User: A loop histidine, flanked by aromatic and greasy side chains, marks this site on bacteriophage lambda head decoration protein D. How does the starting antibody Fv meet it?

Target: MAKIRVTEYSNRKEILKYDHYVSEAIVLTQANSTTVDGKKIVKAGTILPANNATAKGVVLYDVDVTNGDEVGSLVIHGFIDKSKLPVQPDSAAITALPMIKFI

Starting Fv: VH: EVQLVESGGGLVQPGGSLRLSCAASGFTFDDYFMHWVRQAPGKGLEWVASIFPKNGVTYYADSVKGRFTISADTSKNTAYLQMNSLRAEDTAVYYCARESFDIDFPGAMEYWGQGTLVTVSS VL: DIQMTQSPSSLSASVGDRVTITCRASQSIEWGLAWYQQKPGKAPKLLIYSADNLQSGVPSRFSGSRSGTDFTLTISSLQPEDFATYYCQQTYLKGPQTYTFGQGTKVEIK

Here is the predicted structure of the unmutated complex.
């Protein structure tokens, strides 16, 4: 069942170096997740679709997809703090994301 | 090599409409915030509106909200400002500007056009 | 809403003088401030970004500084080409995207 998420600004934007960005809505699935304490979580900082030349953006905040698909936020423009990422961006992903600075 | 050229200014009566254009070149247009900033004669700079052309997200100053519409045509590398219900206080030089991304700093307006004059008068 | 109060509104100075212009934010904007120079009939030109960083191609006589919500633009030795109006702009974007300029400081050469 699709959930309507009230926009919950701000409280897990740890990956942003500056609070100035553009994001798009994205459907997040268990295929994008890792298991954390028995839950399927798409972690903030995940590069989607993949950490390679196909990269389109960076997930802004953690999303629990244990019970099915959820709408998340994909950063497409902005400034990311590399030290806050669960996995560092590959060079091919960085090249594919010219409007995201990893600093 | 970045260039921004505004056009479409002119004389218009109160209550009228006018459409401004900002033709951009020298950069990947749809990847940068674009802004309209105006300056009334003898006055300071006032931000009017912003757009991120790739996905069409927009922001407006309260003074123009509901009357002005910013848009972009990525196939023409052009931003527009549709101005409706014009008032005397909208008289200004209108600049378009591109927000910086090549410095590690958000929000600064690194490149500006030379402006186009809008006069709202009876 | 963040208000930017610039002072003075105008000043006159001689070539070689040290000129100081201030901008005060009504609330914290951290380092989110830019300075612009505008000559008569011309578009603004970015001088300083992130409060104290000099834009490429801008003479080193220009500098910026921050103390809390007070920001300063300094011209260490005024030159004839520095006759212009100077604006600060807050770039600390929170909530609705808004950009706020100071009202400007006109610098006249004696």
């Amino acid at each position: 069942m699709a959930k309507i998420r009230v926009t919950e600004y701000s409280n897990r934007k740890e990956i942003l170096k500056y609070d100035h960005y553009v994001s798009e809505a994205i459907v997040l699935t268990q295929a994008n997740s890792t298991t954390v304490d028995g839950k399927k979580i798409v972690k903030a900082g995940t590069i989607l679709p993949a950490n390679n030349a196909t990269a389109k953006g960076v997930v802004l905040y953690d999303v629990d997809v244990t019970n099915g698909d959820e709408v998340g936020s994909l950063v497409i423009h902005g400034f990311i703090d590399k030290s806050k990422l669960p996995v560092q961006p590959d060079s091919a992903a960085i090249t594919a994301l010219p409007m995201i600075k990893f600093i | 090599e970045v260039q921004l050229v505004e056009s479409g200014g002119g004389l218009v009566q109160p209550g009228g409409s006018l459409r401004l254009s900002c033709a951009a070149s020298g950069f990947t247009f749809d990847d940068y915030f674009m802004h309209w900033v105006r300056q009334a004669p003898g006055k300071g700079l006032e931000w009017v509106a912003s757009i991120f052309p790739k996905n069409g997200v927009t922001y407006y100053a309260d003074s123009v909200k509901g009357r002005f519409t910013i848009s972009a045509d990525t196939s023409k590398n052009t931003a527009y400002l549709q101005m409706n219900s014009l008032r005397a206080e909208d008289t200004a030089v209108y600049y378009c500007a591109r927000e910086s991304f090549d410095i590690d700093f958000p929000g600064a307006m690194e490149y500006w056009g030379q402006g186009t004059l809008v006069t709202v008068s009876s | 809403d963040i208000q930017m109060t610039q002072s003075p509104s105008s000043l006159s100075a001689s070539v070689g003088d040290r000129v100081t212009i201030t901008c005060r934010a009504s609330q914290s904007i951290e380092w989110g401030l830019a300075w612009y120079q505008q000559k008569p009939g011309k578009a603004p030109k970015l001088l300083i970004y992130s409060a104290d960083n000099l834009q490429s191609g801008v003479p080193s006589r220009f500098s910026g500084s921050r103390s809390g919500t007070d920001f300063t633009l300094t011209i260490s030795s005024l030159q004839p080409e520095d006759f212009a109006t100077y604006y600060c702009q807050q770039t600390y974007l929170k909530g609705p995207q808004t950009y706020t300029f100071g009202q400007g400081t006109k610098v006249e050469i004696k």

Reply: Nothing here comes from an assay; structures and binding effects alike are computed predictions. With each chain numbered sequentially, that histidine is target His20, surrounded by VH Phe33, Glu99 and Pro106 and VL Leu93. Nearby, VH Phe101 lies across the target's strands.

User: VH Glu99, in CDR-H3, hydrogen-bonds to target His20. Would Glu99Leu hurt the binder's grip?

Reply: Yes, predicted binding weakens greatly, and no reliable pose emerges. Leucine cannot supply that hydrogen bond, which may be why.

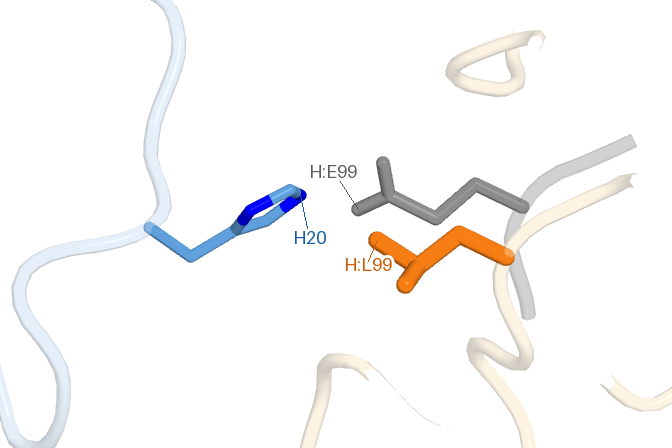
VH Glu99Leu beside target His20, with the old side chain gray, the new one orange and the target blue. Dashes in these pictures mark polar contacts in a single prediction; the text counts only contacts that most of the models share.

User: VH Asp31 touches target His77 and Met99, VH Phe52 meets target Val22 and His77, and VH Asp104 has a backbone hydrogen bond with target Tyr18. Is Asp31Tyr with Phe52His and Asp104Tyr an improvement?

Reply: No, it is a large predicted step backward. The mutant cannot be placed with confidence, and no single substitution can be blamed.

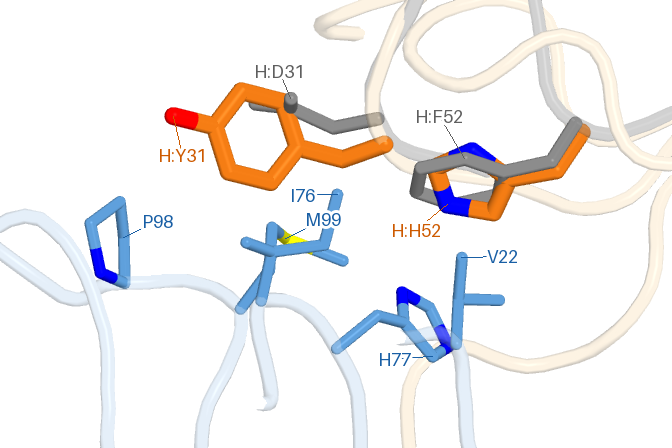
VH Asp31Tyr and Phe52His, overlaid on the earlier pose, near target Val22, His77 and Met99.

User: VH Tyr32, in CDR-H1, rests against target Met99. What is expected from Tyr32Gly plus VH Asp104Thr?

Reply: Probably diminished binding, with an uncertain pose. Glycine may loosen the loop, though threonine could also contribute.

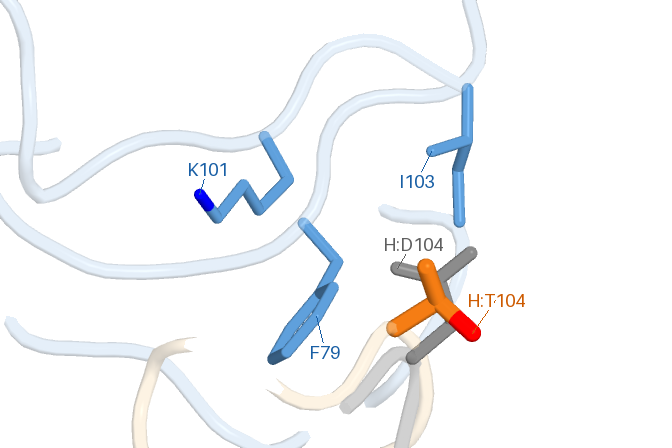
VH Asp104Thr near target Phe79, Lys101 and Ile103.

User: Compare VH Phe52Ile, at the CDR-H2 contact with target Val22 and His77, against the current lead. Which binds more tightly?

Reply: The lead, still the starting Fv, is predicted to. The mutant's placement is unclear; perhaps isoleucine, branching close to the backbone, fits awkwardly here.

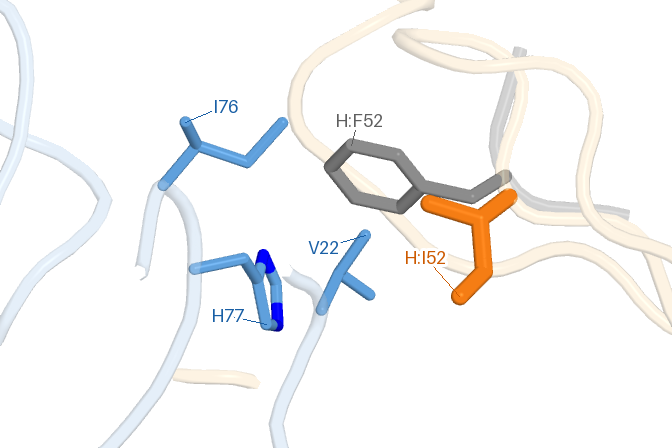
VH Phe52Ile, overlaid on the earlier pose, near target Val22, Ile76 and His77.

User: VH Phe101, in CDR-H3, covers target His77 to Phe79 and Met99 to Lys101. Plainly, does Phe101Leu with VH Phe52Leu help or harm?

Reply: It harms predicted binding severely, leaving no trustworthy pose. Leucine may be too small for that broad patch, but the substitutions are not separated.

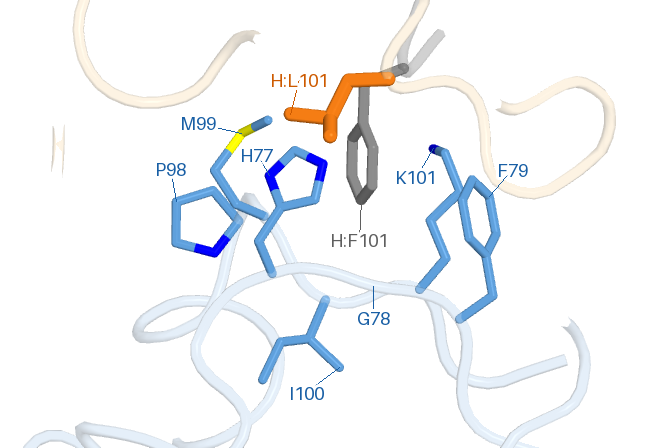
VH Phe101Leu, overlaid on the earlier pose, near target His77, Phe79 and Met99.

User: VH Phe33 contacts target His20 and Val22, VH Pro106 contacts target Tyr18, His20 and Phe79, and VL Lys94 grazes target Asp19. What do Phe33Asn, Pro106Met and Lys94Tyr together do to affinity?

Reply: They lower predicted affinity sharply. With the pose unresolved, losing an aromatic ring and a loop-stiffening proline is only a plausible explanation.

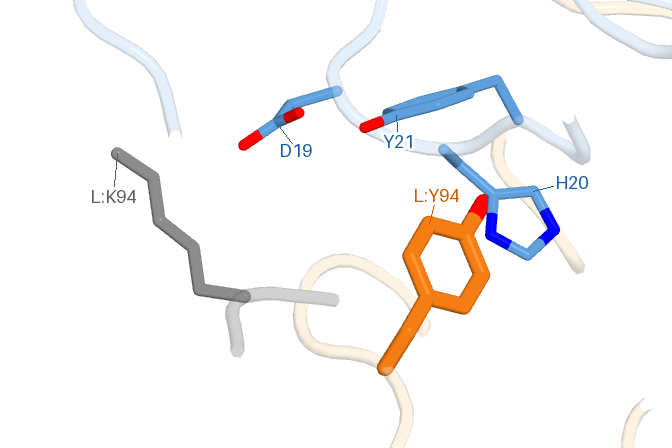
VL Lys94Tyr, overlaid on the earlier pose, near target Asp19, His20 and Tyr21.

User: Would VL Lys94Trp alone, at that glancing CDR-L3 contact with target Asp19, hurt the grip?

Reply: No, it improves predicted binding and becomes the current lead. Tryptophan lies against target Tyr18 and Asp19, and VH Asp104 gains a salt bridge to target Lys101. The broad indole probably offers this target loop more surface than flexible lysine does.

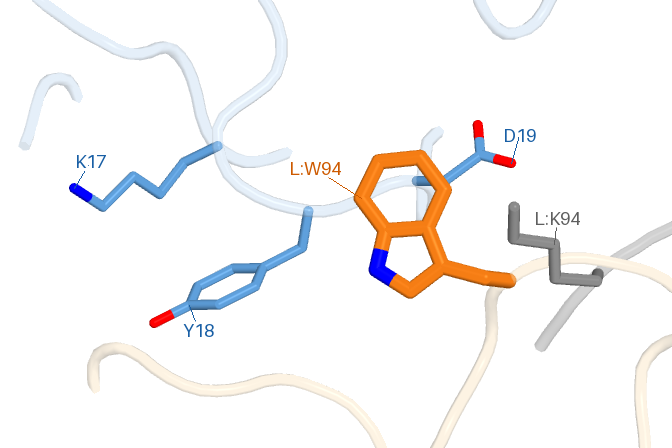
VL Lys94Trp near target Lys17, Tyr18 and Asp19.

User: VH Val57, in CDR-H2, has no lasting target contact. Is Val57Thr an improvement?

Reply: No, it is a large step backward in the prediction. Threonine just brushes target Val22, and the VH Asp104 salt bridge disappears. The local contacts do not explain so large a drop.

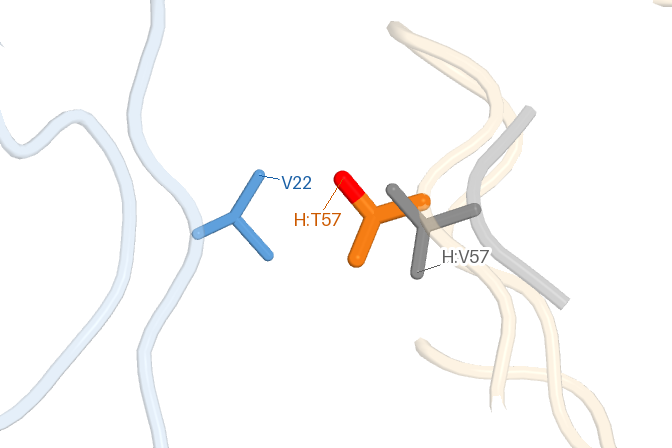
VH Val57Thr near target Val22.

User: VH Asp102, in CDR-H3, only skims target Lys101. What is the expected outcome of Asp102Tyr?

Reply: Probably much diminished binding, with no dependable pose. A short acidic residue may suit both the loop's shape and the nearby positive charge.

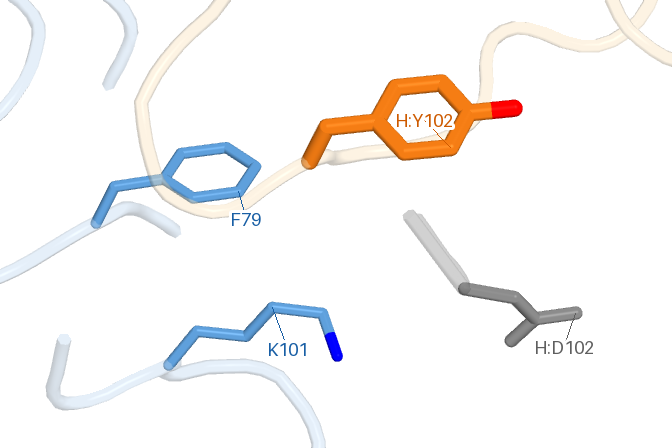
VH Asp102Tyr, overlaid on the earlier pose, near target Phe79 and Lys101.

User: VH Asp31 has a backbone hydrogen bond with target His77 and touches target Met99; VH Phe52 meets target Val22 and His77. Which binds more tightly, Asp31Ile with Phe52Leu or the current lead?

Reply: The mutant is predicted to, so both substitutions carry forward. In a shifted pose, VH Ile31 contacts target Pro98 and Met99, and VH Leu52 contacts target His77 and Met99. VH Phe33 reaches target His77, VH Lys54 target Met99, and VL Trp94 target His20. Meanwhile VH Tyr32 leaves target Met99, and VH Phe101 leaves target His77 and Gly78. Aliphatic side chains probably suit the methionine's greasy surroundings, though neither substitution earns the credit alone.

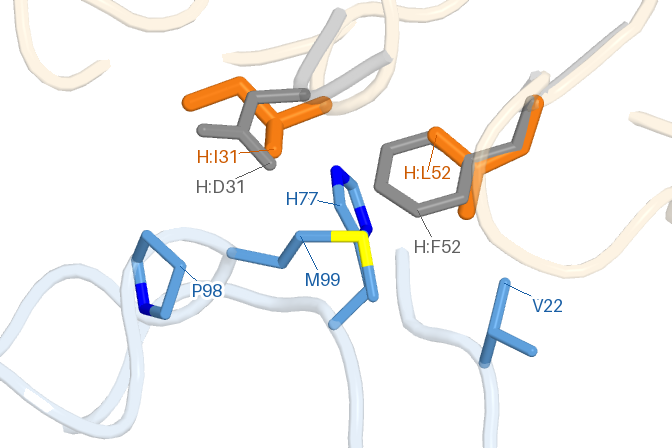
VH Phe52Leu and Asp31Ile near target His77, Pro98 and Met99, with the old binder overlaid on the new pose.

User: VH Asp102 still skims target Lys101. Does Asp102Glu help or harm?

Reply: It harms predicted binding. Glutamate makes the same marginal contact, while the pose shifts and VH Phe101 regains target His77. Since the charge is unchanged, the extra length may be responsible.

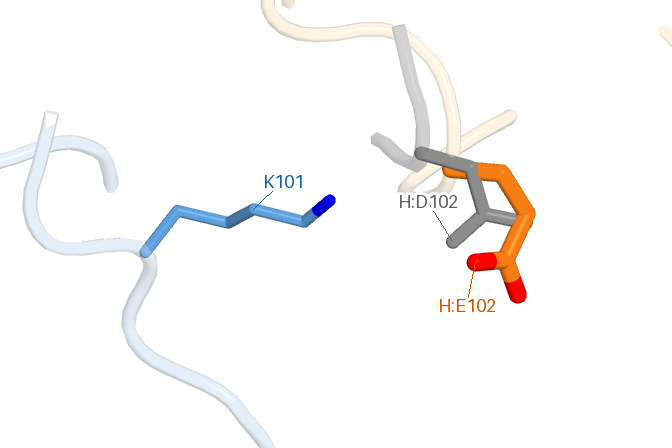
VH Asp102Glu near target Lys101.

User: VH Ile103 has no stable contact, VH Asp104 pairs with target Lys101 and touches target Ile103, and VL Trp94 now lies against target His20 and Tyr21. What do VH Ile103Tyr, VH Asp104Ala and VL Trp94Lys do to affinity?

Reply: They lower predicted affinity greatly. The pose moves, and the tyrosine finds no steady partner. Alanine makes a backbone hydrogen bond with target Tyr18, and lysine hydrogen-bonds to target His20, apparently too little to replace the salt bridge and indole.

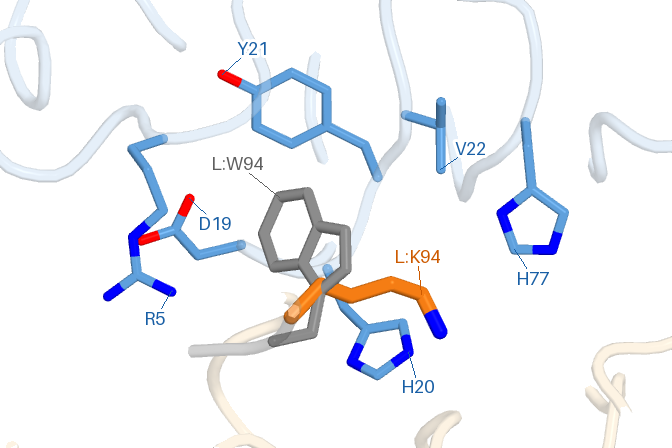
VL Trp94Lys near target Asp19, His20 and Tyr21.

User: VH Phe101 now sits against target Phe79, Met99, Ile100 and Lys101. Would Phe101Asn hurt the grip?

Reply: Yes, modelled binding is far weaker, without a credible pose. A small polar amide is probably a poor cover for this largely hydrophobic patch.

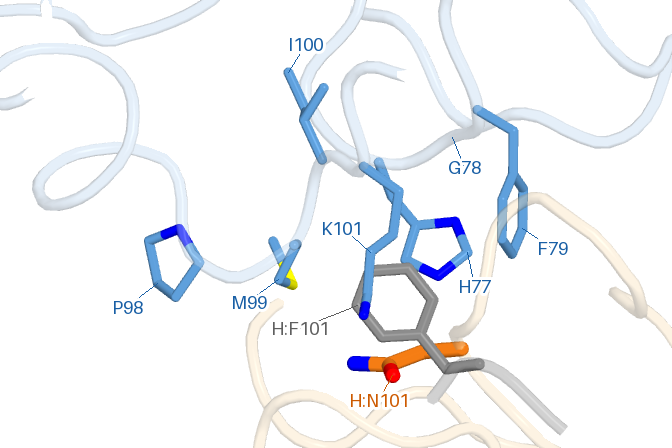
VH Phe101Asn, overlaid on the earlier pose, near target Phe79, Met99 and Ile100.

User: Take VH Phe101Tyr on that patch, VL Trp94Tyr at the contact with target His20 and Tyr21, and VL Tyr99Gln, replacing a hydrogen-bond partner of target His20. Is that an improvement?

Reply: No, it is a major predicted setback, and the binding mode is undetermined. Both the strand patch and the histidine loop get new partners, so either could be the cause.

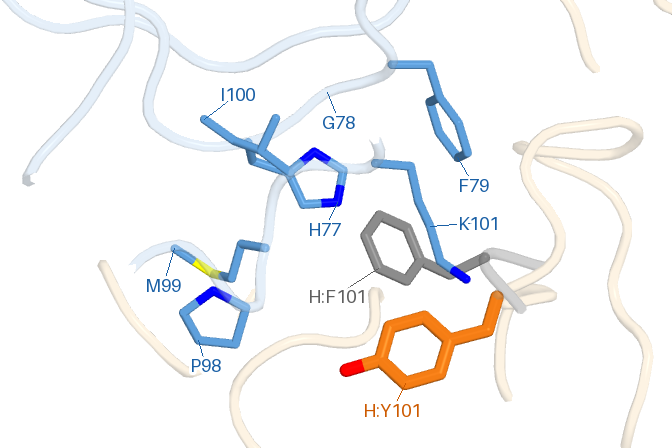
VH Phe101Tyr, overlaid on the earlier pose, near target Phe79, Met99 and Lys101.

User: VH Asn55 grazes target Val22 and Ile76, VH Val57 now grazes target Val22, and VL Gly95 has no regular contact. What is expected from Asn55Thr, Val57Thr and Gly95Pro?

Reply: Probably improved binding, and this mutant becomes the current lead. VH Thr55 settles against target Ile76, and VH Thr57 and Leu52 against target Val22. Hydrogen bonds involving backbone form between VL Thr91 and target His20 and between VL Trp94 and target Tyr21, while VH Glu99 loses its bond to target His20. VL Pro95 has no steady contact but may stiffen CDR-L3. Val57Thr alone is strongly unfavorable in an earlier lead, so its effect may depend on its neighbors.

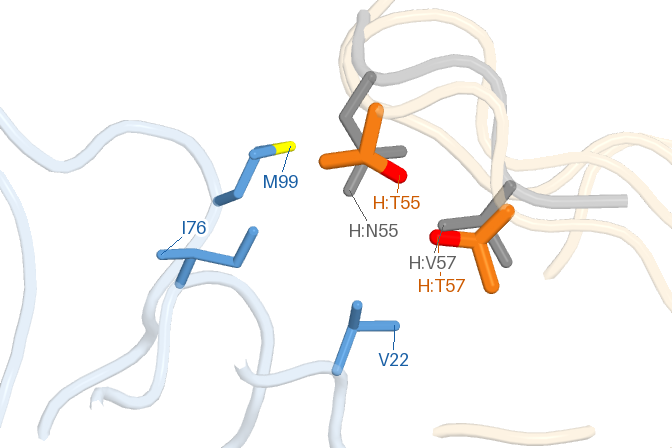
VH Asn55Thr and Val57Thr near target Val22, Ile76 and Met99.

User: VH Phe33 contacts target Val22 and His77, and VL Tyr92 brushes target His20. Which binds more tightly, Phe33Tyr with Tyr92Lys or the current lead?

Reply: The lead, by prediction. VH Tyr33 keeps the ring's contacts and VL Lys92 forms a salt bridge with target Asp19. However, VH Leu52 and Thr57 leave target Val22, and VL Trp94 loses its hydrogen bond. Those losses seem to outweigh the new charge pair.

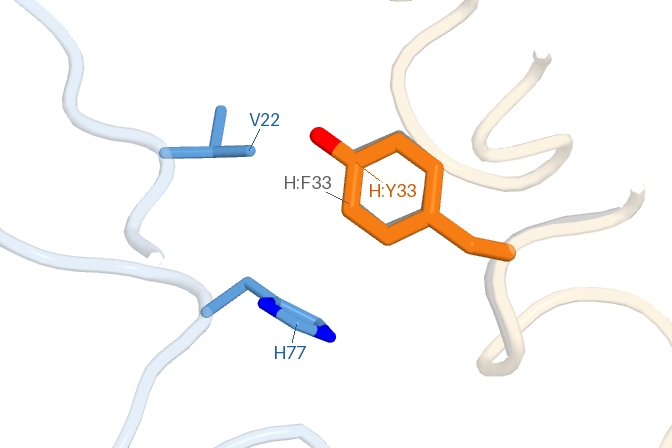
VH Phe33Tyr near target Val22 and His77.

User: VH Phe101 still covers the patch around target Phe79, and VL Trp94 spans target Asp19 to Tyr21. Does Phe101Tyr with Trp94Tyr help or harm?

Reply: It harms predicted binding badly, even with VL Tyr99 intact, and no convincing pose results. A hydroxyl may be unwelcome on the hydrophobic patch, or tyrosine may fail to reproduce the indole's reach and hydrogen bond.

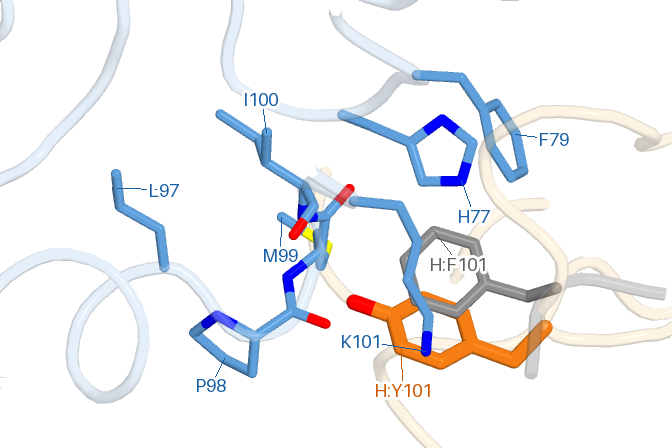
VH Phe101Tyr, overlaid on the earlier pose, near target Phe79, Leu97 and Met99.

User: VH Ile31 touches target Pro98 and Met99, VH Thr55 touches target Ile76, and VH Phe101 holds its patch. What do Ile31Trp, Thr55Ile and Phe101Leu do to affinity?

Reply: They lower computed affinity steeply. VH Trp31 keeps the same partners and VH Ile55 adds target Val22, but VH Leu101 retains only target Phe79. Contacts around target His20 also rearrange. The uncovered patch is a likely cause, though it is not isolated.

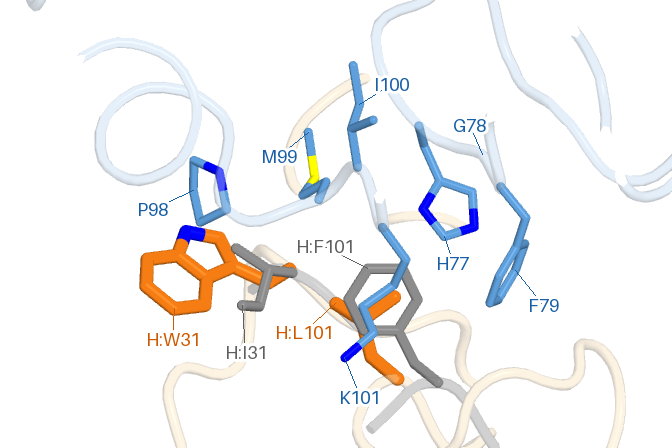
VH Phe101Leu and Ile31Trp near target Phe79, Pro98 and Met99.

User: Which design is best overall, and what does this target want?

Reply: The best carries VH Asp31Ile, Phe52Leu, Asn55Thr and Val57Thr with VL Lys94Trp and Gly95Pro. It is predicted to bind far better than the start, with a confidently modelled interface.

Its sequence: VH: EVQLVESGGGLVQPGGSLRLSCAASGFTFDIYFMHWVRQAPGKGLEWVASILPKTGTTYYADSVKGRFTISADTSKNTAYLQMNSLRAEDTAVYYCARESFDIDFPGAMEYWGQGTLVTVSS VL: DIQMTQSPSSLSASVGDRVTITCRASQSIEWGLAWYQQKPGKAPKLLIYSADNLQSGVPSRFSGSRSGTDFTLTISSLQPEDFATYYCQQTYLWPPQTYTFGQGTKVEIK

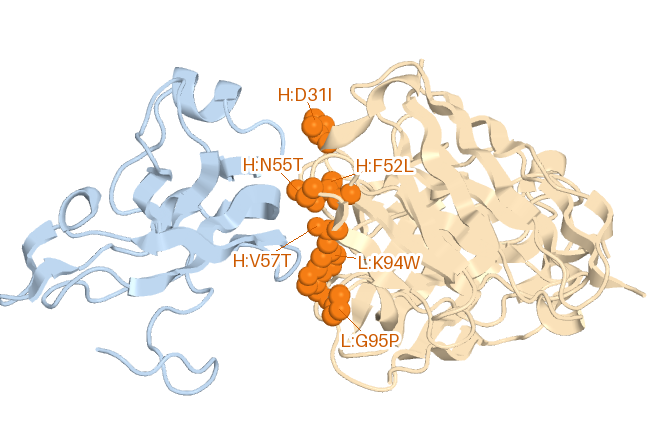
The whole final complex, with the target pale blue, the binder pale orange and side chains that differ from the start as orange spheres.

The predictions favor phenylalanine at VH 101, covering target Phe79 and Met99 to Lys101, and tryptophan at VL 94, along target Asp19 to Tyr21. Target His20 takes hydrogen bonds from VL Thr91 and Tyr99, with VH Pro106 alongside and VH Phe105 against target Tyr18.

Over target Val22, Ile76, His77, Pro98 and Met99, they favor VH Phe33 with compact neighbors: VH Ile31, Leu52, Thr55 and Thr57, each supported only in combination. Near target Lys101, they favor aspartates at VH 102 and 104, the latter forming a salt bridge.

They disfavor smaller or more polar residues at VH 101, longer ones at VH 102, lysine at VL 94 and, in the starting background, leucine at VH 99 or isoleucine at VH 52. Tyrosine at VL 94 appears only in unfavorable combinations. They also argue against buying a new hydrogen bond or salt bridge at the cost of existing hydrophobic contact.